# Antibody edits at a strand, loop and helix surface of YbeY

The binder covered a surface of the endoribonuclease YbeY from Acidiferrobacter made up of several strands, an acidic loop and an arginine-rich helical stretch. Exposed aromatic side chains lay among these charges. All structures and outcomes described here came from computational prediction, and none was verified experimentally.

Target sequence: MHIDLAVACDDCAVPSRPALVRWCKAALTEAEGSVRVGLRVVAEPEAAELNGRFRGRPGPTNVLSFPYDDVSLGKTRFLGDIVICAPLVKAEAARAGCPENAHWAHLVIHGILHLQGFDHETDQDARVMEARETRILTGLGFTDPYR

Starting antibody Fv: VH: DVQLQESGPSLVKPSQTLSLTCSVTGDSVSRGYWSWIRKFPGNRLEYMGFVHNKRDIIYNPSLKSRISITRDTSKNQYYLDLNSVTTEDTATYYCANRGLAYWGQGTLVTVSA VL: DIVLTQSPATLSVTPGNSVSLSCRASQSVDFRLHWYQQKSHESPRLLIKYASYLESGIPSRFSGSGSGTDFTLSINSVETEDFGMYFCQQFLLGPYTFGGGTKLEIK

Here is the predicted structure of the unmutated complex.
Amino acid sequence: MHIDLAVACDDCAVPSRPALVRWCKAALTEAEGSVRVGLRVVAEPEAAELNGRFRGRPGPTNVLSFPYDDVSLGKTRFLGDIVICAPLVKAEAARAGCPENAHWAHLVIHGILHLQGFDHETDQDARVMEARETRILTGLGFTDPYR
Amino acid sequence: DVQLQESGPSLVKPSQTLSLTCSVTGDSVSRGYWSWIRKFPGNRLEYMGFVHNKRDIIYNPSLKSRISITRDTSKNQYYLDLNSVTTEDTATYYCANRGLAYWGQGTLVTVSA
Amino acid sequence: DIVLTQSPATLSVTPGNSVSLSCRASQSVDFRLHWYQQKSHESPRLLIKYASYLESGIPSRFSGSGSGTDFTLSINSVETEDFGMYFCQQFLLGPYTFGGGTKLEIK
Repeated sequence: MHIDLAVACDDCAVPSRPALVRWCKAALTEAEGSVRVGLRVVAEPEAAELNGRFRGRPGPTNVLSFPYDDVSLGKTRFLGDIVICAPLVKAEAARAGCPENAHWAHLVIHGILHLQGFDHETDQDARVMEARETRILTGLGFTDPYR
Repeated sequence: DVQLQESGPSLVKPSQTLSLTCSVTGDSVSRGYWSWIRKFPGNRLEYMGFVHNKRDIIYNPSLKSRISITRDTSKNQYYLDLNSVTTEDTATYYCANRGLAYWGQGTLVTVSA
Repeated sequence: DIVLTQSPATLSVTPGNSVSLSCRASQSVDFRLHWYQQKSHESPRLLIKYASYLESGIPSRFSGSGSGTDFTLSINSVETEDFGMYFCQQFLLGPYTFGGGTKLEIK
């Protein structure tokens, strides 16, 4: 598992690379060789620009996922890119009264599941994805993010 | 094997809308990203945009007010509409998947009075 | 927009010699760069993905290297079928952009 980490946020606290790798690995659905993912950590202005371009919505969002729809695979699997807005993670964790690292782990895992094709467009899809997120997070020692 | 085929007019008058169809076989347009690219005289390639199954759509900012990319999953087709064309829109238009591993043959569209 | 500058614009080479083509990005795209070949009257053909991964079915004389802003496509022992246009393309989030191309021609 390899993370191509880009921190484009000057004052942001970002989890350690070993923690990010551990969370990403826990979210992989298949045992396989080499896996790569891009992780970009941004501030609110860039998050808002990306959210406007990709989702057609104003304002920043906490996580965006950009799968690489690569139909030609070698032994290395490139999942895609995840963009996380660090100030928003901090604000959301504070508002929810949960540890900041727990919220980071949840958003990283959420993003990795999206890159692998999980979806929450329907109530059924949302239940499947949330159940998987909960299982992964509790297995890592975090509390259930949906309670 | 995935195959893509462009179809549509070869001549469009200025100020009209250029409308092209990409017919796909060997894969479903309901999955993944489906792109339009054009090649101008002089060999310059321009990525125009794509459509995704979740309505995540990226248009080249230079085209954002004029471009629409849509799909019809029942026909396994996706479409390009480019409004208010000028002679500068004369190009060979390609459809392709997002990974750009599979391309159509290309169709030349000339914008001329 | 991320601008990709390819150099040289034209490269004349005798078959059997090796060449390198340059692509420079206006900002880091890390590994998010593909290389394409386009021969006359053909659609572009993917050669190298993710800066350095050879696409299935592409001859091993092609290779890619670089990361960040500076990328190179290398062709060892150019063959007559290799003449044509070569483009780099970046896919960092969006909008995706192509370089201006390098024409590889017989000397």

Binder residues are marked HC (heavy chain) or LC (light chain), and unmarked residues belong to the target. Numbering is sequential along each chain. Each mutant was built on and compared with the current lead, the best design up to that point.

## LC R32→H and LC Y50→F

This double mutant ranked far worse than the starting design and had no reliable pose. In CDR-L1, LC R32 had formed a salt bridge with D81 and a hydrogen bond to Y68. In CDR-L2, LC Y50 had packed against Y68, D70 and F78 and hydrogen-bonded to D70. Histidine is short and mostly neutral, and phenylalanine lacks the hydroxyl, so either edit could have been costly.

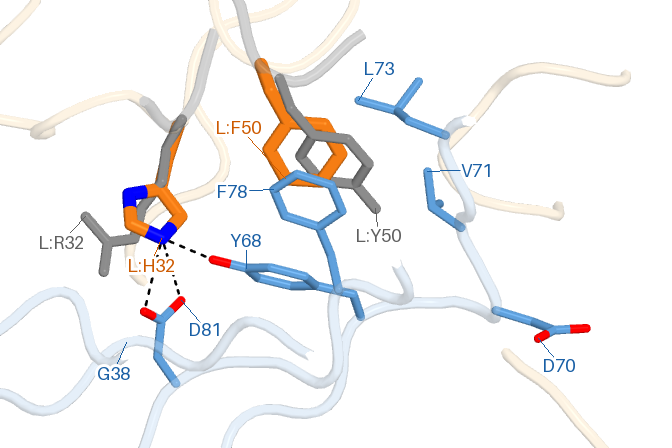
LC R32→H and LC Y50→F near target Y68, D70, F78 and D81, with old side chains gray, new ones orange and target residues blue. Each close-up shows one of several predicted models, with close polar atoms joined by dashes; a bond that most other predictions lack is treated as absent in the text.

## LC R32→Y

Made alone, LC R32→Y also ranked far worse, leaving the binder's placement uncertain. Tyrosine can donate a hydrogen bond but cannot form a salt bridge, which suggested that the site beside D81 needed arginine's charge and flexible reach.

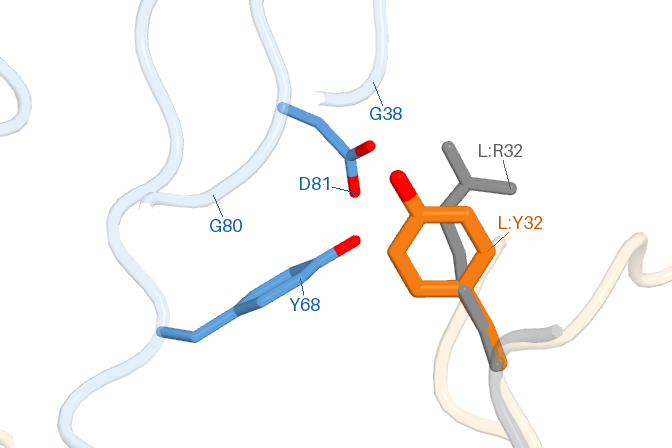
LC R32→Y laid onto the earlier pose, near target Y68 and D81.

## HC G32→T, HC Y33→F, LC Y50→K and LC F91→W

These edits gave a far worse ranking and no dependable pose. In CDR-H1, HC G32 had grazed D69, while HC Y33 had packed on P67 and D69 and made a backbone hydrogen bond to D69. LC Y50 and LC F91 had both rested against Y68. Losing the LC Y50 ring or crowding this loop with larger residues may have been responsible.

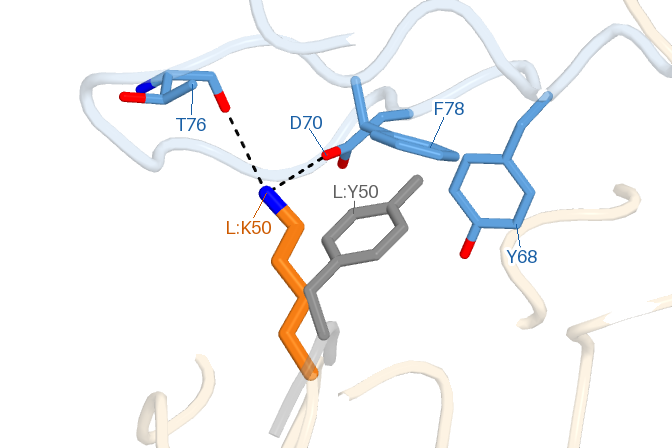
LC Y50→K near target Y68, D70, T76 and F78.

## HC D56→E

The ranking was essentially unchanged by HC D56→E in CDR-H2. Aspartate had brushed F54 and R55, and glutamate brushed only F54. Lengthening the acid apparently offered little.

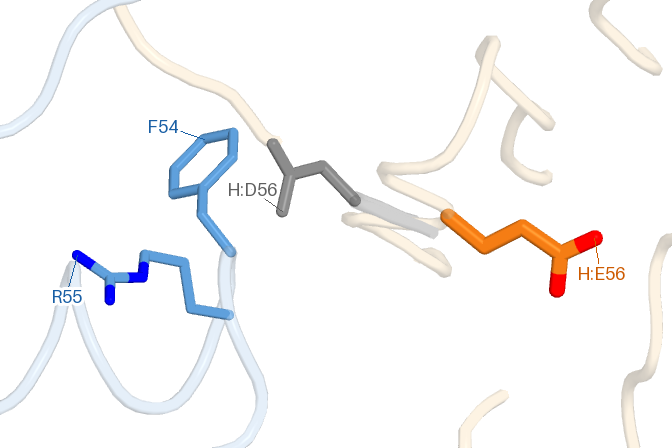
HC D56→E beside target F54 and R55.

## HC I57→R

HC I57→R, in CDR-H2, ranked better and became the current lead. Isoleucine had made glancing contact with R53 and F54, whereas arginine made no persistent contact. Nearby, HC R55 came close to the like-charged target R57. The contacts did not explain the gain.

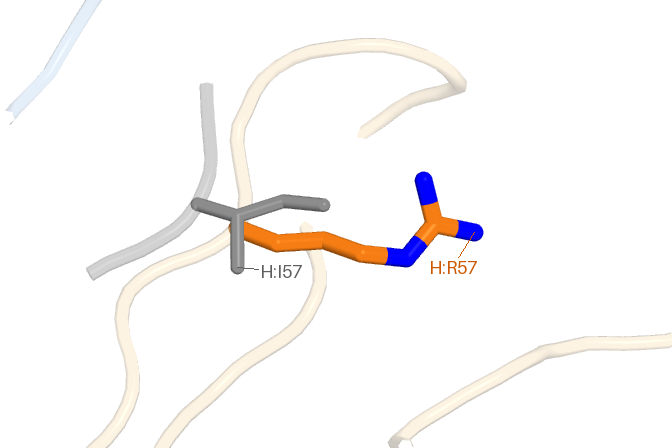
HC I57→R, with no target residue close enough to be drawn.

## HC Y33→L, HC R98→I, LC F31→R and LC Y53→F

This mutant ranked worse, and its pose shifted. HC L33 kept the backbone hydrogen bond to D69 but packed on Y68 instead of P67. In CDR-H3, position HC 98 traded faint contact with D69 and V71 for faint contact with Y68. LC R31 lost the packing that phenylalanine had made on D4, Y68 and F78, and LC 53 moved from T76 and F78 to L73.

HC I58 also left R53 and F54. New contacts, including a salt bridge from HC K54 to D125, seemingly failed to repay the lost packing.

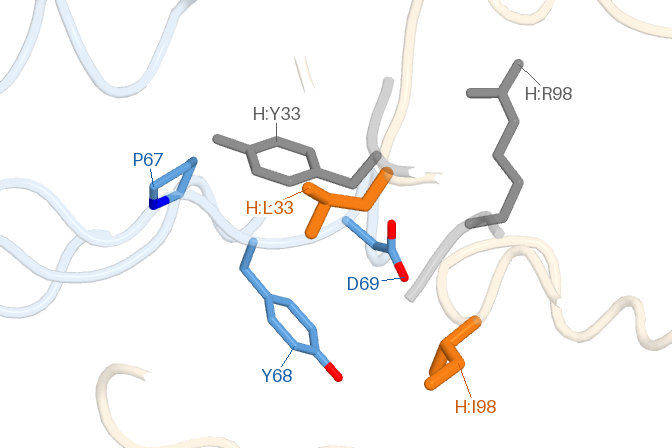
HC Y33→L and HC R98→I near target P67, Y68 and D69, with the old binder laid onto the new pose.

## HC R98→K and LC R32→H

The pair ranked far worse and could not be placed with confidence. HC R98 had only skimmed D69 and V71, and lysine preserved its charge. LC R32→H was the likelier cause, since it removed the arginine that engaged D81 and Y68.

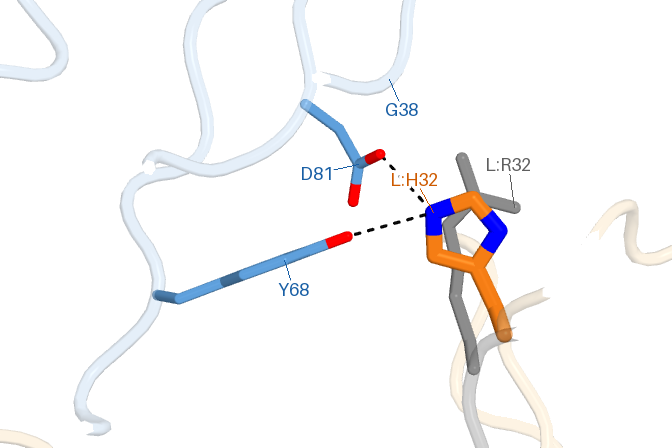
LC R32→H near target G38, Y68 and D81.

## HC H52→Y, HC R55→E, HC D56→M and LC L92→Y

Together these edits ranked better, and all were carried forward. HC R55→E replaced a likely repulsion from target R57 with salt bridges to target R55 and R57. HC D56→M gave up a salt bridge to R55 but laid a flexible, nonpolar side chain against F54 and F66.

Both tyrosines reached the target from positions that had lacked stable contact: HC Y52 packed on P67, and LC Y92, in CDR-L3, hydrogen-bonded to R40. HC Y33 also gained a hydrogen bond to the P67 backbone. Each edit suited its surroundings, but none could be credited alone.

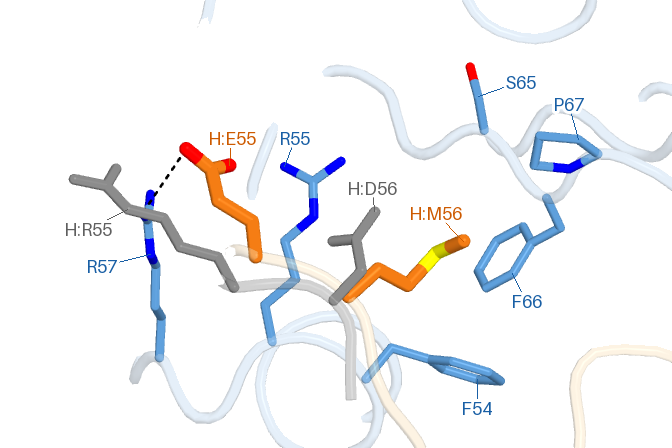
HC R55→E and HC D56→M near target F54, R55, R57 and F66, with the old binder laid onto the new pose.

## HC G99→R and LC G94→F

Replacing these glycines produced a far worse ranking, with no trustworthy pose. Both had hydrogen-bonded through their backbones, HC G99 in CDR-H3 to the backbone of D69, and LC G94 in CDR-L3 to R53. Large side chains may have blocked such close approaches or strained the loops.

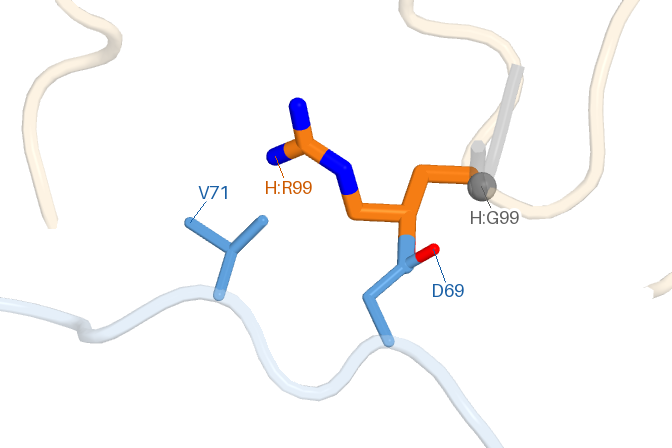
HC G99→R near target D69 and V71.

## HC I58→W, HC G99→Y, LC Y53→E and LC G94→N

This combination likewise ranked far worse, and its pose was unresolved. It replaced the same glycines, put a bulky indole where HC I58 had packed on R53 and F54, and exchanged the LC Y53 ring against F78 for a charge. The glycine edits were plausible but unproven causes.

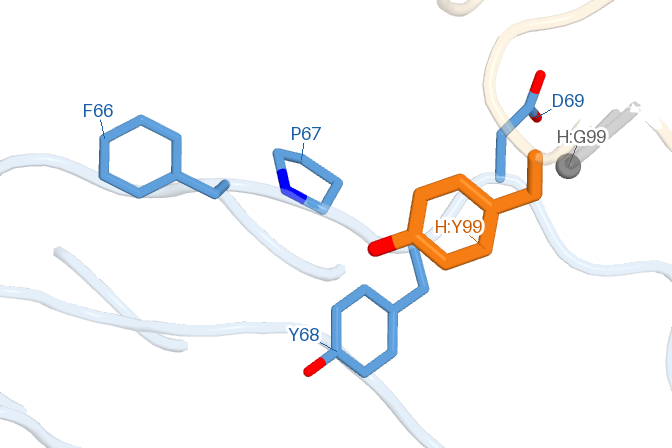
HC G99→Y laid onto the earlier pose, near target F66, P67, Y68 and D69.

## HC E55→G, HC M56→F, HC I58→F and LC P95→S

The mutant ranked about level with the current lead, which was retained. HC G55 lost the salt bridges and merely grazed F54 and R55. HC F56 kept the packing on F54 and F66 and added R55, while HC F58 still covered R53 and F54. LC S95, like proline, only brushed R53, and LC L93 gained packing on D81. Added packing may have offset the lost charge pairing.

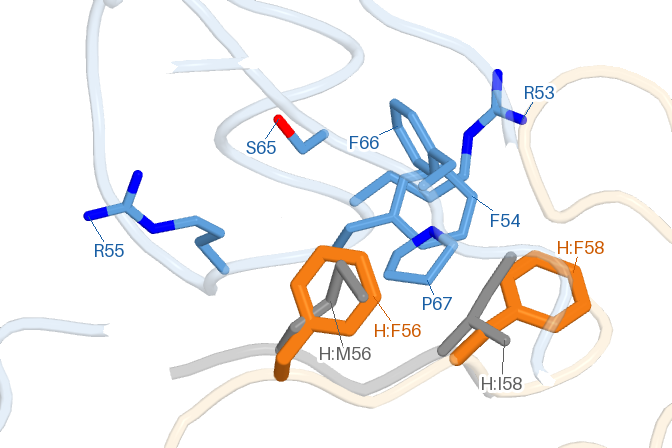
HC M56→F and HC I58→F near target R53, F54, R55 and F66.

## HC G32→K and HC E55→Q

These two edits ranked worse. HC K32 gained packing and a salt bridge with D69, but neutral HC Q55 exchanged its salt bridges for weak contact with F54, R55, R57 and E121. Although HC R98 gained a hydrogen bond to the P67 backbone, HC Y33 lost its own, HC Y52 left P67 and HC I58 left R53. The new ion pair apparently did not cover these losses.

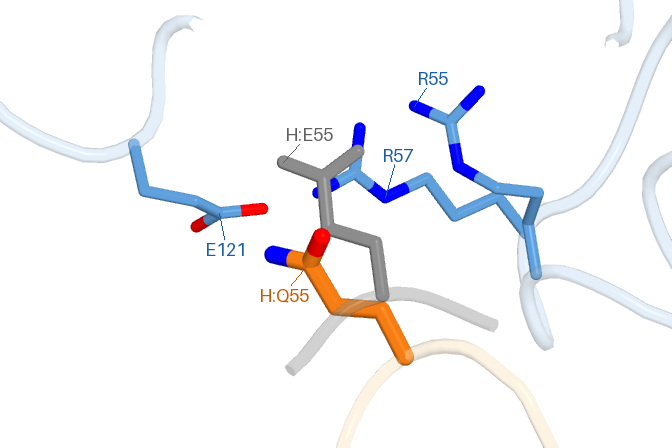
HC E55→Q near target R55, R57 and E121.

## HC R98→G, LC D30→N, LC Y53→F and LC G94→A

A far worse ranking followed these edits, and no credible pose emerged. HC R98 and LC G94 had made backbone hydrogen bonds to D69 and R53, respectively, and adding or removing a glycine could have altered either loop. Neutralizing LC D30 beside D4 and keeping a ring at LC 53, which had packed on F78, looked milder, but their effects were not isolated.

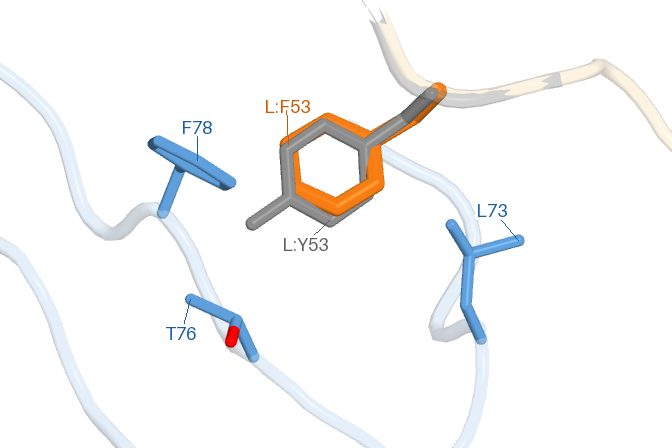
LC Y53→F laid onto the earlier pose, near target L73, T76 and F78.

## HC I58→Y and LC P95→M

This pair ranked better and became the current lead. HC Y58 preserved the packing on R53 and F54, and LC M95 packed on both, where proline had scarcely reached R53. A ring and a flexible thioether plausibly suited the flat faces of arginine and phenylalanine.

In CDR-L1, LC D30 gained a salt bridge with R36, while LC R32 gained one with D4 and packed on Y68. LC F31 lost its packing on D4.

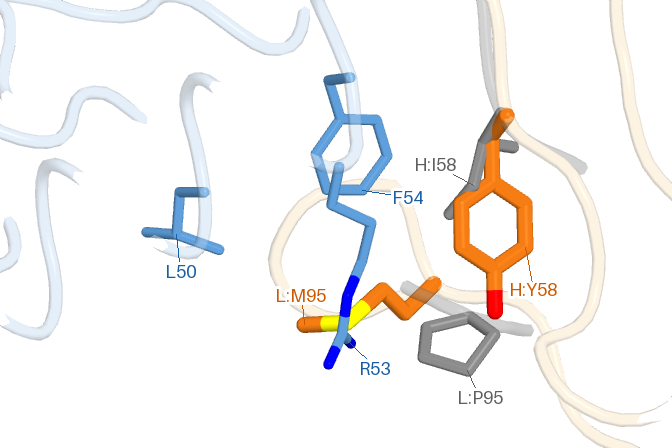
HC I58→Y and LC P95→M near target L50, R53 and F54.

## LC K49→Y and LC F91→L

The mutant ranked far worse. Framework residue LC K49 had formed a salt bridge with D70, whereas tyrosine packed on S72 and hydrogen-bonded to its backbone. LC L91 still packed on Y68, though without an aromatic ring. LC D30 lost its packing on D4 and its bridge to R36, and LC R32 lost its bridge to D4. Weaker charge pairing probably contributed.

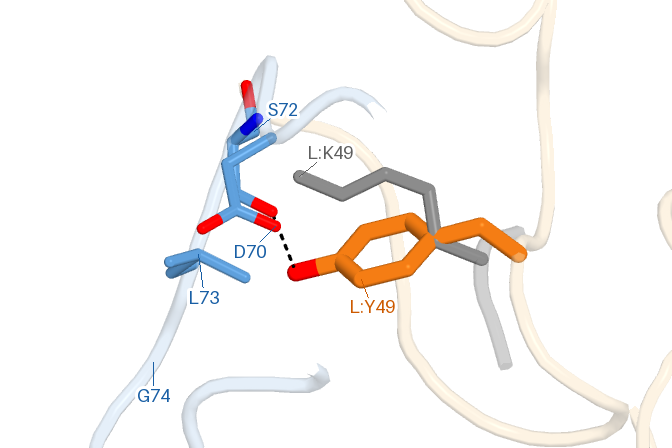
LC K49→Y near target D70, S72 and L73.

## The final design

The best design overall was the mutant that added HC I58→Y and LC P95→M. It also carried HC H52→Y, HC R55→E, HC D56→M, HC I57→R and LC L92→Y. It ranked far better than the start, and its interface was predicted with confidence.

Final sequence: VH: DVQLQESGPSLVKPSQTLSLTCSVTGDSVSRGYWSWIRKFPGNRLEYMGFVYNKEMRYYNPSLKSRISITRDTSKNQYYLDLNSVTTEDTATYYCANRGLAYWGQGTLVTVSA VL: DIVLTQSPATLSVTPGNSVSLSCRASQSVDFRLHWYQQKSHESPRLLIKYASYLESGIPSRFSGSGSGTDFTLSINSVETEDFGMYFCQQFYLGMYTFGGGTKLEIK

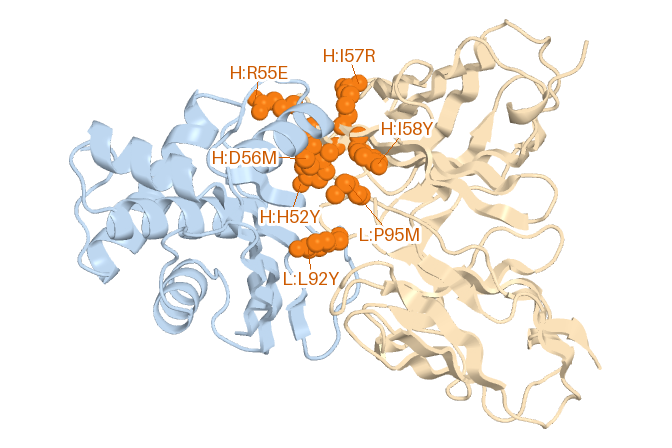
The final complex, with the target pale blue, the binder pale orange and side chains that differ from the start as orange spheres.

## What the predictions favored on YbeY

The predictions favored aromatic residues around P67, Y68 and F78, supplied by HC Y33, HC Y52, LC F31, LC Y50, LC Y53 and LC F91. The acidic residues were best met by arginine at LC 32, against D4 and D81, and probably by lysine at LC 49, against D70.

Around R53, F54 and F66, the preferred designs placed nonpolar or aromatic side chains at HC 56, HC 58, LC 93 and LC 95. Glutamate at HC 55 complemented target R55 and R57, although it was dispensable in one combination. LC Y92 offered a hydrogen bond to R40, and HC R57 helped for unclear reasons.

The clearest edit to avoid was replacing LC R32. The predictions also argued against altering LC Y50 or adding side chains at HC G99 and LC G94, though these positions were only ever edited alongside others.